Binder edits on an EthD domain-containing protein, step by step

The target is an EthD domain-containing protein from Mesorhizobium sp. 131-2-1.

Target sequence: MAKMLVIYKTPADPEAFDRHYFEVHVPLAKKLPGLRRYDISRRPIIKRSAGEMPYLVGTLYFDSLADMQSAFATEIGIACAADRRILAPGDDDLTMLLFDVDEV

Starting binder, a 67-residue minibinder: SSEEDLDKMSYKELKELFDEVLEELIELARRSGGNSEEAKELREFIIRIQIALYEEFKREEKEESSQ

Structure prediction before any mutation:
Amino acid sequence: MAKMLVIYKTPADPEAFDRHYFEVHVPLAKKLPGLRRYDISRRPIIKRSAGEMPYLVGTLYFDSLADMQSAFATEIGIACAADRRILAPGDDDLTMLLFDVDEV
Amino acid sequence: SSEEDLDKMSYKELKELFDEVLEELIELARRSGGNSEEAKELREFIIRIQIALYEEFKREEKEESSQ
């Protein structure tokens, strides 16, 4: 199993972010081939470390890192990446981590 | 011409257009590959629609706050 973690900083306009995220971004991302699950953090997020508070954490689940990379190479995946840049235009506005997982 | 048309469209109309153009691009890429000039133009058009969707909502929110 593989995960993509997308961690957004607080956007300049949270209401515009939220509406676009749920009305445009999420429905688009749900069309990704091989996507198994998609969930988001519920507010408030409890942060137990120093640093900037995240605004929203999204997690997308695939069977493998290879399947995830293939999904994001499709036209749906390209449109998702473009939409992420609209939601998070600055280089530091989001953190994106892609990894395979082991159960321990 | 596409930018002028987008500026005059409601949010609902933009959402419908987005879905339609995205479906057209997917079919074109399946049939002809994603590297054709036509596919590139549709991809660029989709990005403009995505921006318009975001900006139209910001515009509506700003007007509400001003009242």
């Amino acid at each position: 199993m593989a995960k993509m973690l997308v961690i957004y900083k607080t956007p300049a306009d949270p209401e515009a972010f939220d509406r676009h995220y749920f009305e445009v971004h999420v429905p688009l991302a749900k069309k990704l081939p091989g996507l198994r699950r998609y969930d988001i953090s519920r507010r408030p997020i409890i942060k137990r470390s120093a640093g900037e508070m995240p605004y929203l954490v999204g997690t997308l689940y695939f069977d493998s890192l290879a399947d995830m990379q293939s999904a994001f190479a499709t036209e749906i995946g390209i449109a998702c990446a473009a939409d992420r840049r609209i939601l998070a235009p600055g280089d530091d506005d989001l953190t994106m981590l892609l990894f395979d997982v082991d159960e321990v | 011409s596409s930018e002028e048309d987008l500026d005059k469209m409601s949010y609902k109309e933009l959402k419908e257009l987005f879905d339609e153009v995205l479906e057209e691009l997917i079919e074109l890429a399946r049939r002809s590959g994603g590297n054709s000039e036509e596919a590139k133009e549709l991809r660029e058009f989709i990005i403009r629609i995505q921006i318009a969707l975001y900006e139209e909502f910001k515009r509506e929110e700003k007007e509400e706050s001003s009242q």

All structures and binding effects described here were computed; none of them was measured in a laboratory.

Step 1. The edits were F18L and F57E. Phe18, on the binder's helix 2, packed against the target's Leu28, and Phe57, on helix 3, lay against the target's Arg19. With both in place, the design is expected to be a far weaker binder, so the starting design remained the current lead. Leu18 made only slight contact with the target's Val24. Glu57 looked busy, touching Arg19 and His20 and hydrogen-bonding to His20 through both its side chain and its backbone. Those polar contacts evidently did not make up for what was lost. The smaller Leu18 probably filled less space beside Leu28, but the two edits were not separated.

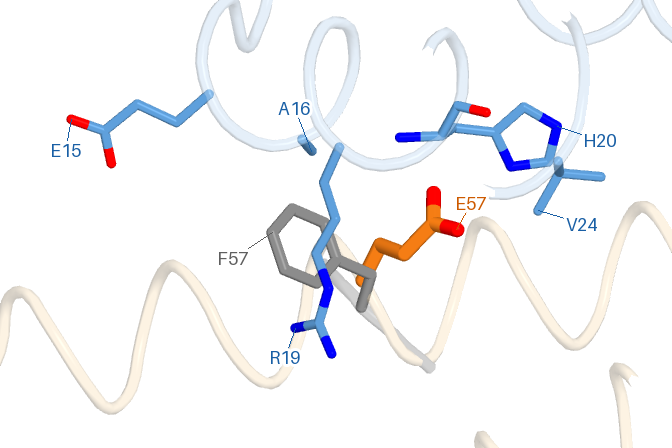
Close-up of F57E, with the old side chain in gray, the new one in orange and the target's Glu15, Ala16, Arg19, His20 and Val24 in blue. Dashes in these pictures mark polar contacts in a single prediction; the text counts only contacts that most of the models share.

Step 2. The edits were E38K and Q50L, both on helix 3. Glu38 had no lasting contact with the target. Gln50 hydrogen-bonded to the backbone of the target's Ala79 and to the side chain of Asp83, and also packed on Asp83. This version is expected to be a stronger binder than the starting design, and it became the current lead. Lys38 still touched nothing consistently, while Leu50 kept its packing on Asp83 and gave up the hydrogen bonds. The listed contacts therefore do not explain the gain. One possibility is that nonpolar leucine loses less than glutamine does when it is buried away from water.

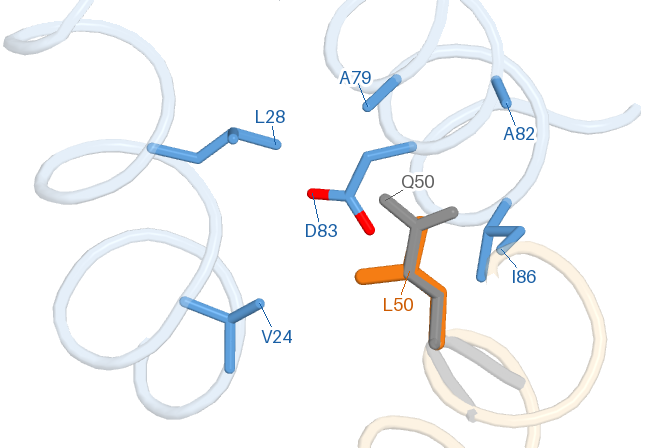
Close-up of Q50L, with the target's Val24, Leu28, Ala79, Ala82, Asp83 and Ile86.

Step 3. The edits were Y11R, on helix 2, and L50F, on helix 3. In the current lead, Tyr11 hydrogen-bonded to the target's Glu23 and Leu50 packed on Asp83. The prediction came out far weaker, and the lead stood. The model could no longer place the binder reliably on the target, so there are no new contacts to read. Phenylalanine is bulkier than leucine and may not have fitted at position 50, but Y11R could equally be responsible.

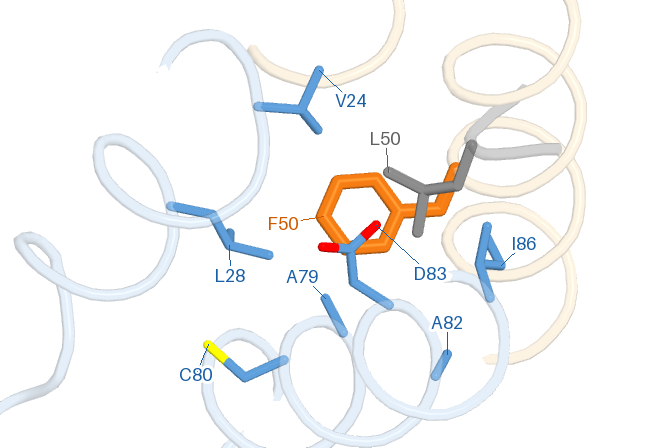
Close-up of L50F, with the target's Val24, Leu28, Ala79, Cys80, Ala82, Asp83 and Ile86.

Step 4. The edits were A29H, on helix 2, and I47V and Y54Q, on helix 3. Ala29 packed on the target's Glu75, Ile47 on Ala82, and Tyr54 on His20 and Ile86. The triple edit is expected to bind about as well as the current lead, which was kept. His29 added a hydrogen bond to Glu75, Val47 touched Ala82 and Ile86 only lightly, and Gln54 still covered His20 and Ile86. Meanwhile, the binder's Lys15 lost its hydrogen bond to the backbone of the target's Glu23. Gains and losses may have roughly cancelled, since glutamine kept the main contacts of the tyrosine it replaced.

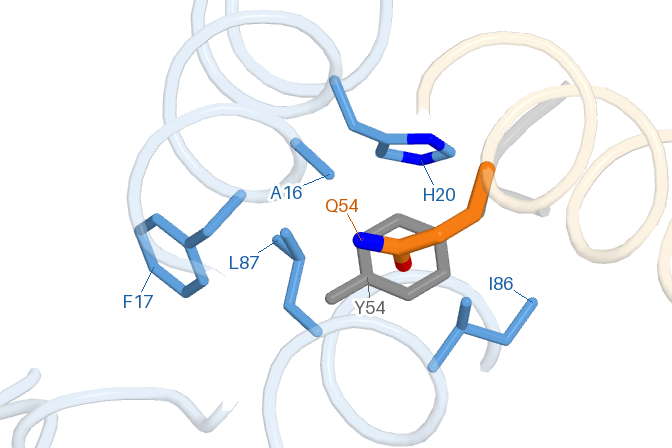
Close-up of Y54Q, with the target's Ala16, Phe17, His20, Ile86 and Leu87.

Step 5. The edits were K15R, on helix 2, and I46T, on helix 3. Lys15 hydrogen-bonded to the backbone of the target's Glu23, and Ile46 only grazed Ala79. No real change in binding is expected, and the current lead stayed in place. Arg15 made loose contact with Glu23 and Val24 without the hydrogen bond, and Thr46 had no lasting contact. The binder's Phe57 now also packed on His20 and Glu23. Arginine carries the same positive charge as lysine, which may be why the swap beside Glu23 cost so little.

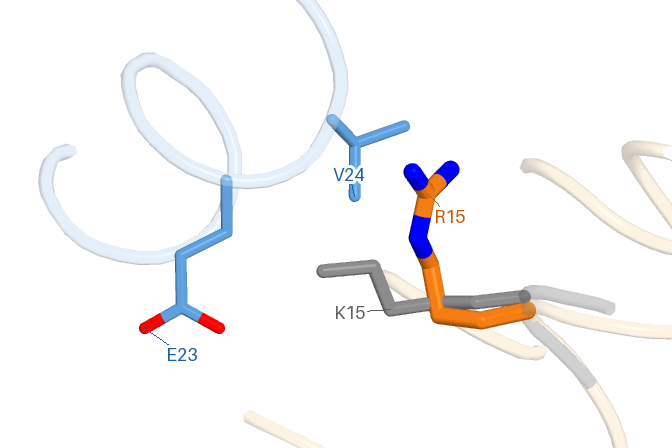
Close-up of K15R, with the target's Glu23 and Val24.

Step 6. The edits were A29E, on helix 2, and I47A, on helix 3. Ala29 packed on the target's Glu75 and Ile47 on Ala82. The pair is predicted to bind about as well as the current lead, which was not replaced. Glu29 reached Thr74 as well as Glu75 and hydrogen-bonded to the backbone of Glu75, while Ala47 had only faint contact with Ile86. Placing one glutamate near another would normally be unfavorable, so the new backbone hydrogen bond may have offset the like charges.

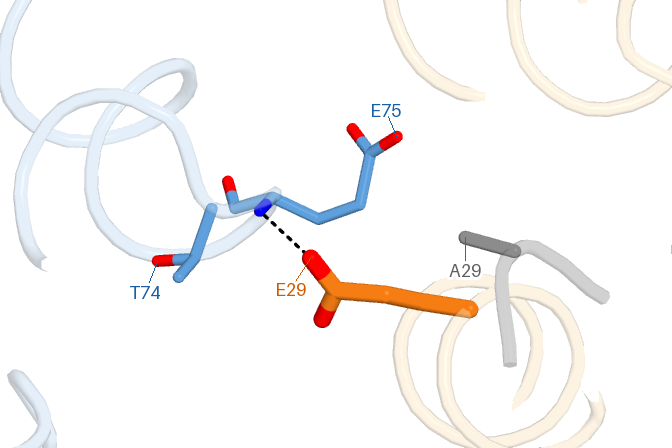
Close-up of A29E, with the target's Thr74 and Glu75.

Step 7. The edits were D19E, on helix 2, and R43E, on helix 3. Asp19 formed a salt bridge with the target's Lys31. Arg43 formed one with Glu75 and also packed on Glu75 and Ile78. This version is expected to be a weaker binder, and the current lead was retained. Glu19 lost its hold on Lys31. Glu43 still lay against Glu75 and Ile78, but it now set a negative charge beside a negative charge. That reversal is a likely part of the cost, though the loss at position 19 may have contributed.

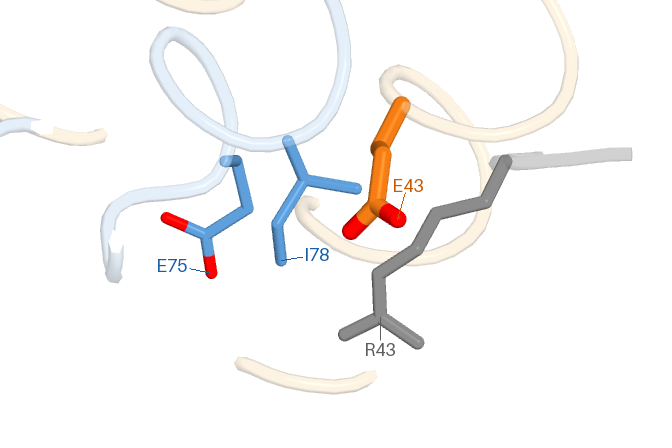
Close-up of R43E, with the target's Glu75 and Ile78.

Step 8. The edits were L25Y, on helix 2, and I46L, on helix 3. Leu25 packed on the target's Glu75, and Ile46 brushed Ala79. Binding is predicted to be far weaker, so the current lead carried on. The binder had no dependable position on the target, which leaves no new contacts to interpret. Tyrosine is much larger than leucine and may have been too big for the space at position 25. I46L is a milder change, but it was not tested alone.

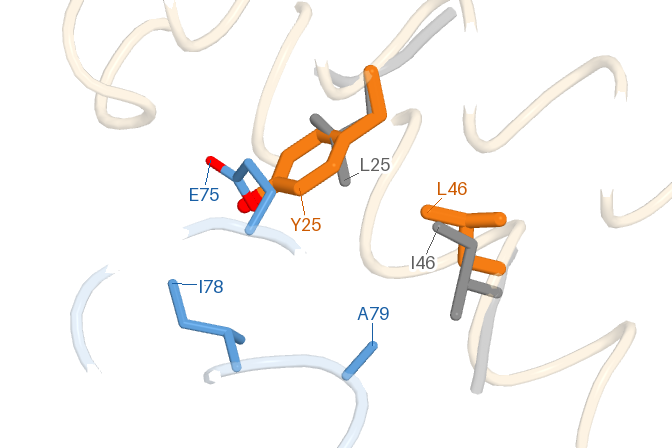
Close-up of L25Y and I46L, with the variant laid onto the earlier design's pose and the target's Glu75, Ile78 and Ala79 drawn.

Step 9. The edits were A29R, on helix 2, and E61I, on helix 3. Ala29 packed on the target's Glu75, while Glu61 had no lasting contact. Together they are expected to make a stronger binder, and this design became the current lead. Arg29 formed a salt bridge with Glu75 and hydrogen-bonded to the backbone of Ala73. Ile61 packed on Glu15, Ala16 and Arg19. The likely reason is that each edit added contacts of its own, a matched charge at one site and a nonpolar surface at the other, although their shares cannot be told apart.

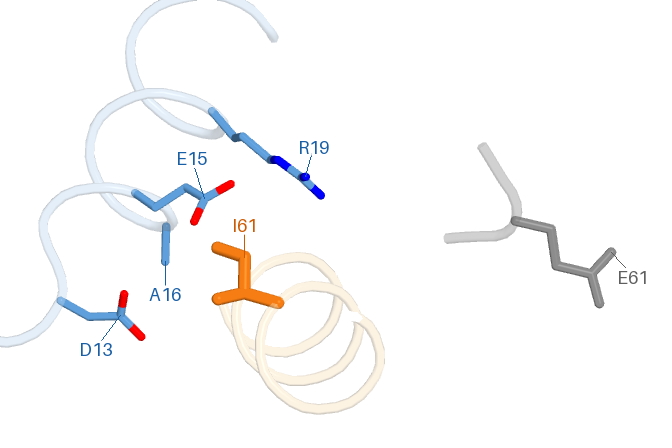
Close-up of E61I, with the old binder laid onto the new pose and the target's Asp13, Glu15, Ala16 and Arg19 drawn.

Step 10. The edits were I51L, L53F and Y54D, all on helix 3. Ile51 packed on the target's Ile86, Leu53 on Val24, and Tyr54 on Ala16, Phe17, His20 and Ile86. The triple edit is expected to be a far weaker binder, and the current lead was unchanged. The model gave no trustworthy placement on the target. Y54D is a plausible culprit, because it puts a small charged group where a large aromatic one had covered largely nonpolar residues. The other edits cannot be cleared.

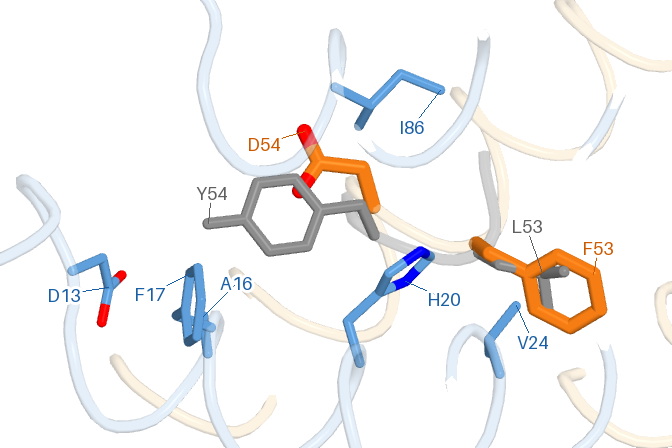
Close-up of Y54D and L53F, with the variant laid onto the earlier design's pose and the target's Asp13, Ala16, Phe17, His20, Val24 and Ile86 drawn.

Step 11. The edits were F57R and E64I, both on helix 3. Phe57 packed on the target's Ala16, Arg19, His20 and Glu23. Glu64 formed a salt bridge with Arg19 but also sat near the like-charged Glu15. The result is predicted to be level with the current lead, which stayed. Arg57 turned to the target's Arg85, another positive charge, and Ile64 touched nothing consistently. The binder's Glu60 also lost its salt bridge with Arg19. The contacts suggest a loss that the prediction does not show, and nothing in them accounts for this.

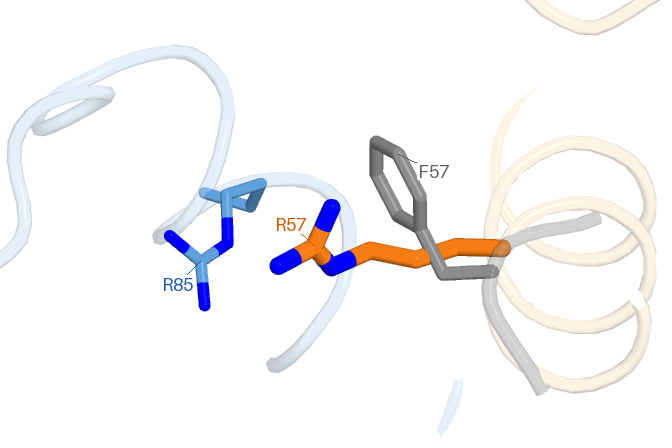
Close-up of F57R, with the old binder laid onto the new pose and the target's Arg85 drawn.

Step 12. The edits were Y11F, on helix 2, and R43H, on helix 3. In this lead, Tyr11 made only light contact with the target's Glu23 and Val24, while Arg43 formed a salt bridge with Glu75 and packed on Glu75 and Ile78. The pair is expected to bind more weakly, so the lead was not replaced. Phe11 packed on Glu23, and His43 kept Ile78 but let go of Glu75. Losing arginine's full positive charge opposite Glu75 is the likelier reason, though Y11F came along with it.

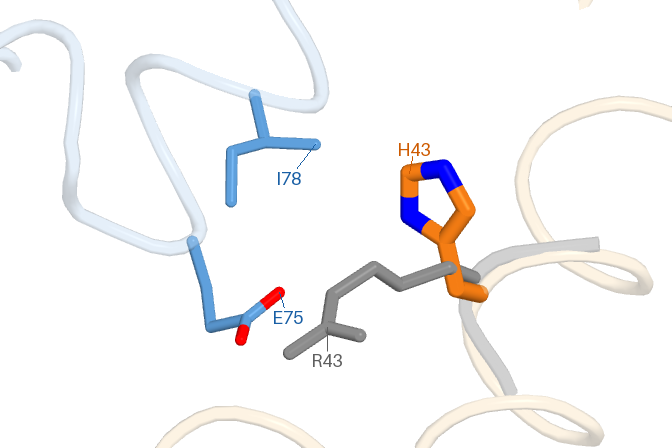
Close-up of R43H, with the target's Glu75 and Ile78.

Step 13. The edits were L22V, on helix 2, and I47K, on helix 3. Leu22 lightly touched the target's Leu28, Glu75 and Ile76, and Ile47 packed on Ala82. A far weaker binder is expected, and the current lead held. Val22 shifted to Lys31, and Lys47 still packed on Ala82. The binder's Glu23 gained a salt bridge with the target's Lys31, while Leu50 lost its packing on Ile86. Lysine's charge is a poor match for a small nonpolar residue such as Ala82, which may explain part of the drop. The shorter Val22 may explain the rest.

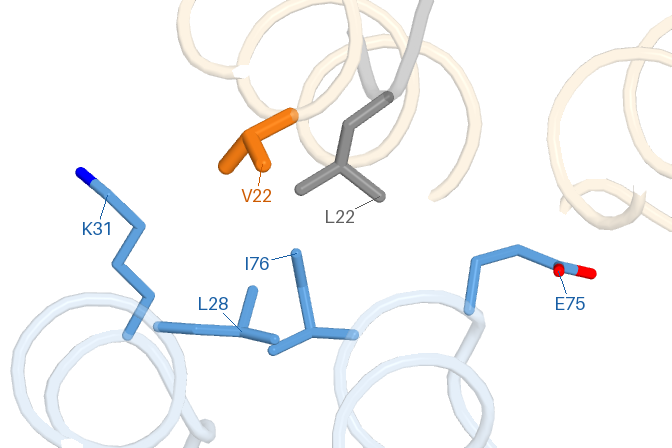
Close-up of L22V, with the target's Leu28, Lys31, Glu75 and Ile76.

Step 14. The edits were D19Y, on helix 2, and L53W and K58M, on helix 3. Asp19 formed a salt bridge with the target's Lys31, Leu53 packed on Val24, and Lys58 lightly touched Asp13 and Ala16. This version is predicted to be a weaker binder, leaving the current lead as it was. Tyr19 packed on Lys31 without the salt bridge, Trp53 stayed on Val24, and Met58 kept the same light contacts. Losing the charge pair with Lys31 is one likely cost, but the three edits cannot be separated.

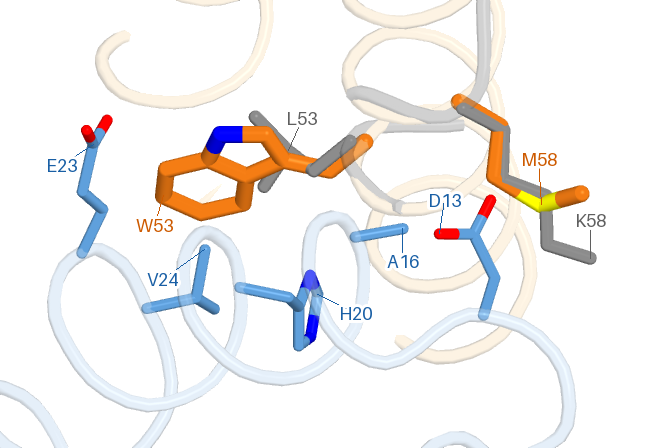
Close-up of L53W and K58M, with the target's Asp13, Ala16, His20, Glu23 and Val24.

Step 15. The edits were E3N, on helix 1, and I51Q and F57T, on helix 3. Glu3 had no lasting contact. Ile51 packed on the target's Ile86, and Phe57 on Ala16, Arg19, His20 and Glu23. The triple edit is expected to be a stronger binder, and it became the current lead. Asn3 still touched nothing consistently, Gln51 kept Ile86, and Thr57 held only Ala16 and Arg19. Lys58 now packed on Ala16, while Ile47 lost Ala82 and Tyr54 lost Phe17. Overall the contacts shrank rather than grew, so they do not explain the gain, and no single edit can be credited.

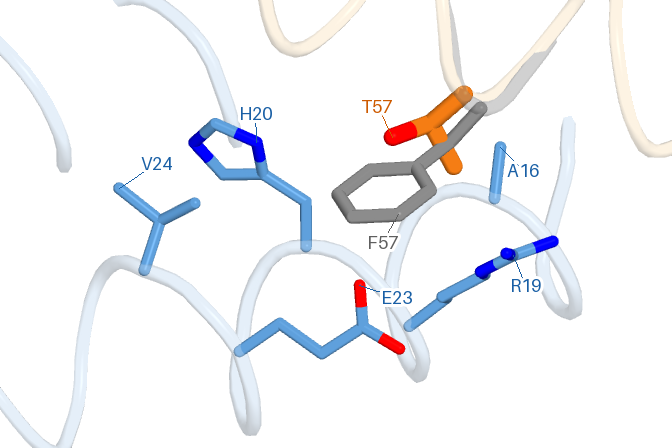
Close-up of F57T, with the target's Ala16, Arg19, His20, Glu23 and Val24.

Step 16. The edits were D5E and D7A, on helix 1, and Y11F, on helix 2. Asp5 and Asp7 had no lasting contact, and Tyr11 hydrogen-bonded to the target's Glu23. Predicted binding was essentially unchanged, and the current lead was kept. Glu5 and Ala7 remained out of contact. Phe11 packed on Glu23 and Val24 without the hydrogen bond, and Lys15 lost its own hydrogen bond to the Glu23 backbone. Asp19 regained its salt bridge with Lys31. Phenylalanine keeps tyrosine's aromatic ring, which may be enough at position 11.

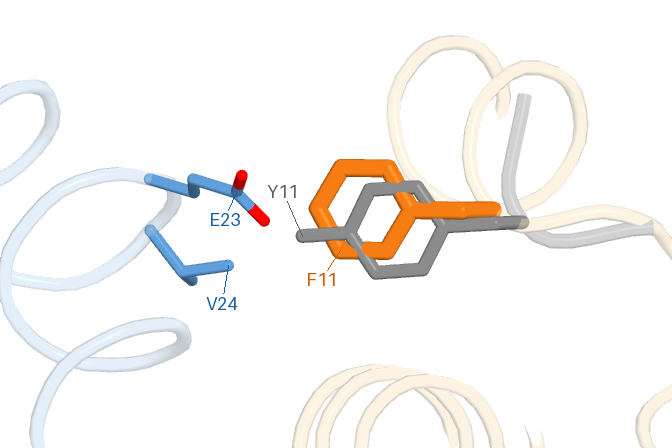
Close-up of Y11F, with the target's Glu23 and Val24.

Step 17. The edits were R29Y, on helix 2, and L53E, on helix 3. Arg29 formed a salt bridge with the target's Glu75 and hydrogen-bonded to the backbone of Ala73, and Leu53 packed on Val24. The expected binding is far weaker, and the current lead was not displaced. The binder could not be positioned on the target with any certainty. A charged glutamate is a poor partner for nonpolar Val24, which probably hurt, but the loss of arginine's salt bridge may have mattered too.

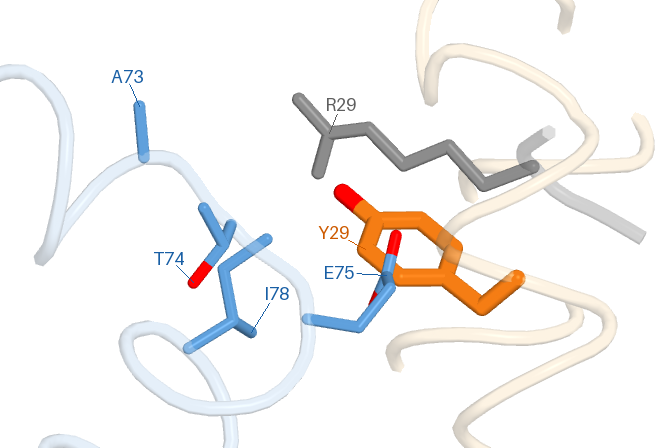
Close-up of R29Y, with the variant laid onto the earlier design's pose and the target's Ala73, Thr74, Glu75 and Ile78 drawn.

Step 18. The edits were D19F and L25A, on helix 2, and I61W, on helix 3. Asp19 lightly touched the target's Lys31, Leu25 packed on Glu75, and Ile61 packed on Glu15 and Ala16. This combination is expected to be a far weaker binder, so the current lead remained. The binder moved on the target, and none of the new residues found a lasting contact. Tyr11 and Lys15 lost their hydrogen bonds at Glu23, and Gln51 lost Ile86. Two large aromatic residues at once may have forced the shift, although the contacts do not show which edit began it.

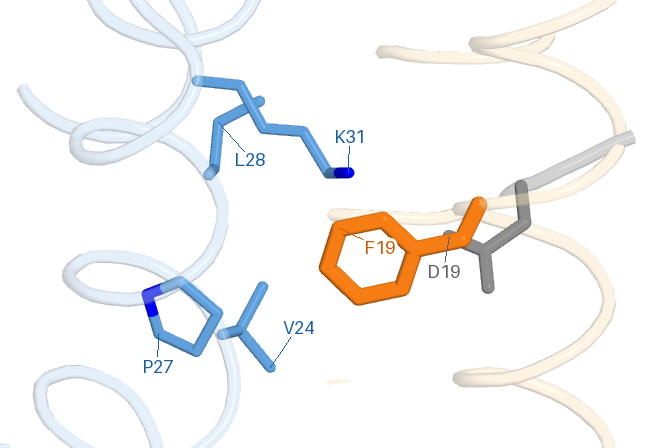
Close-up of D19F, with the target's Val24, Pro27, Leu28 and Lys31.

Step 19. The edits were L25A, on helix 2, and I47T and E64A, on helix 3. Leu25 packed on the target's Glu75, and Ile47 lightly touched Ala82 and Ile86. Glu64 paired with Arg19 while sitting close to Glu15. The design is expected to bind about as well as the current lead, which was kept. Ala25 still packed on Glu75, Thr47 packed on Ala82, and Ala64 had no lasting contact. Small side chains were apparently enough at positions 25 and 47. Glu64's salt bridge may have been worth little with a like charge so near.

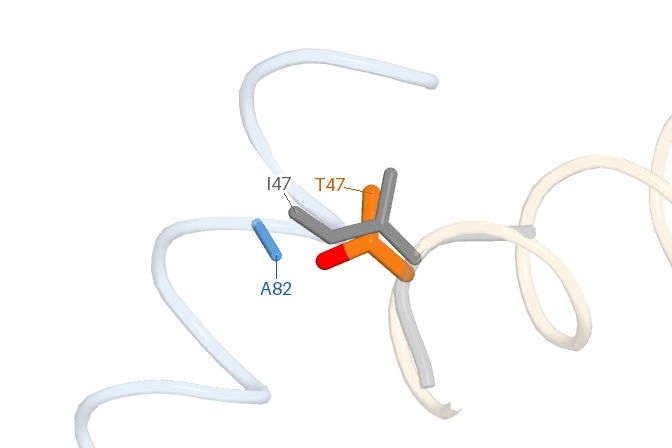
Close-up of I47T, with the target's Ala82.

The best design overall was therefore the one from step 15, which carries E3N, A29R, E38K, Q50L, I51Q, F57T and E61I. It is expected to be a far stronger binder than the starting design.

Final binder: SSNEDLDKMSYKELKELFDEVLEELIELRRRSGGNSEKAKELREFIIRILQALYEETKREIKEESSQ

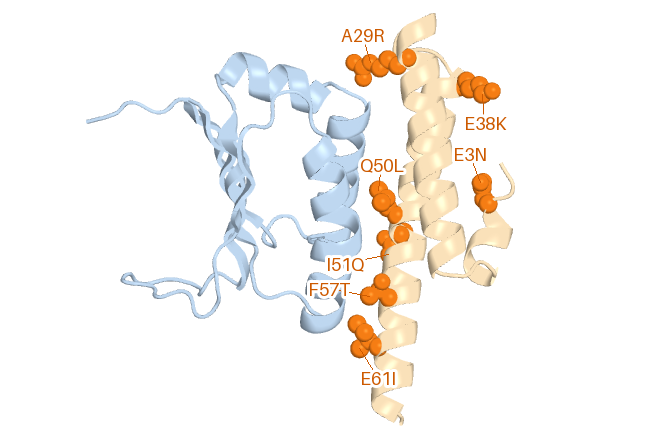
The whole final complex, with the target in pale blue, the binder in pale orange and the side chains that differ from the start shown as orange spheres.

What this target wants from a binder, as far as the predictions go, is a nonpolar core with well-placed charges around it. On helix 2, they favor keeping Phe18 and Leu22 against the target's Leu28 and Ile76, since both steps that trimmed these residues fared far worse, though each carried a second edit. On helix 3, they favor leucine at 50 and at 53. Every step that changed Leu53 lost ground, always in company.

The target's Glu75 calls for positive charge. Arg43 is best kept, as both replacements came out weaker, and arginine at 29 was part of a gain. Histidine and glutamate at 29 were merely neutral in their combinations. Asp19 opposite Lys31 also looks worth keeping, though it was never tested alone.

Near Glu15 and Ala16, isoleucine at 61 is favored over glutamate, and tryptophan there is a risk. Position 57 does not need its phenylalanine: threonine was part of a gain and arginine was neutral, while glutamate appeared in a much weaker design. Position 54 accepted glutamine, but aspartate there is suspect.

Some positions are forgiving. Valine, alanine and threonine all passed at 47, where lysine is doubtful. Alanine passed at 25, where tyrosine is doubtful, and Glu64 could be replaced at no predicted cost. The main things to avoid are extra bulk in the packed core, negative charge facing Glu75 from position 43, and charged side chains set against the target's nonpolar residues.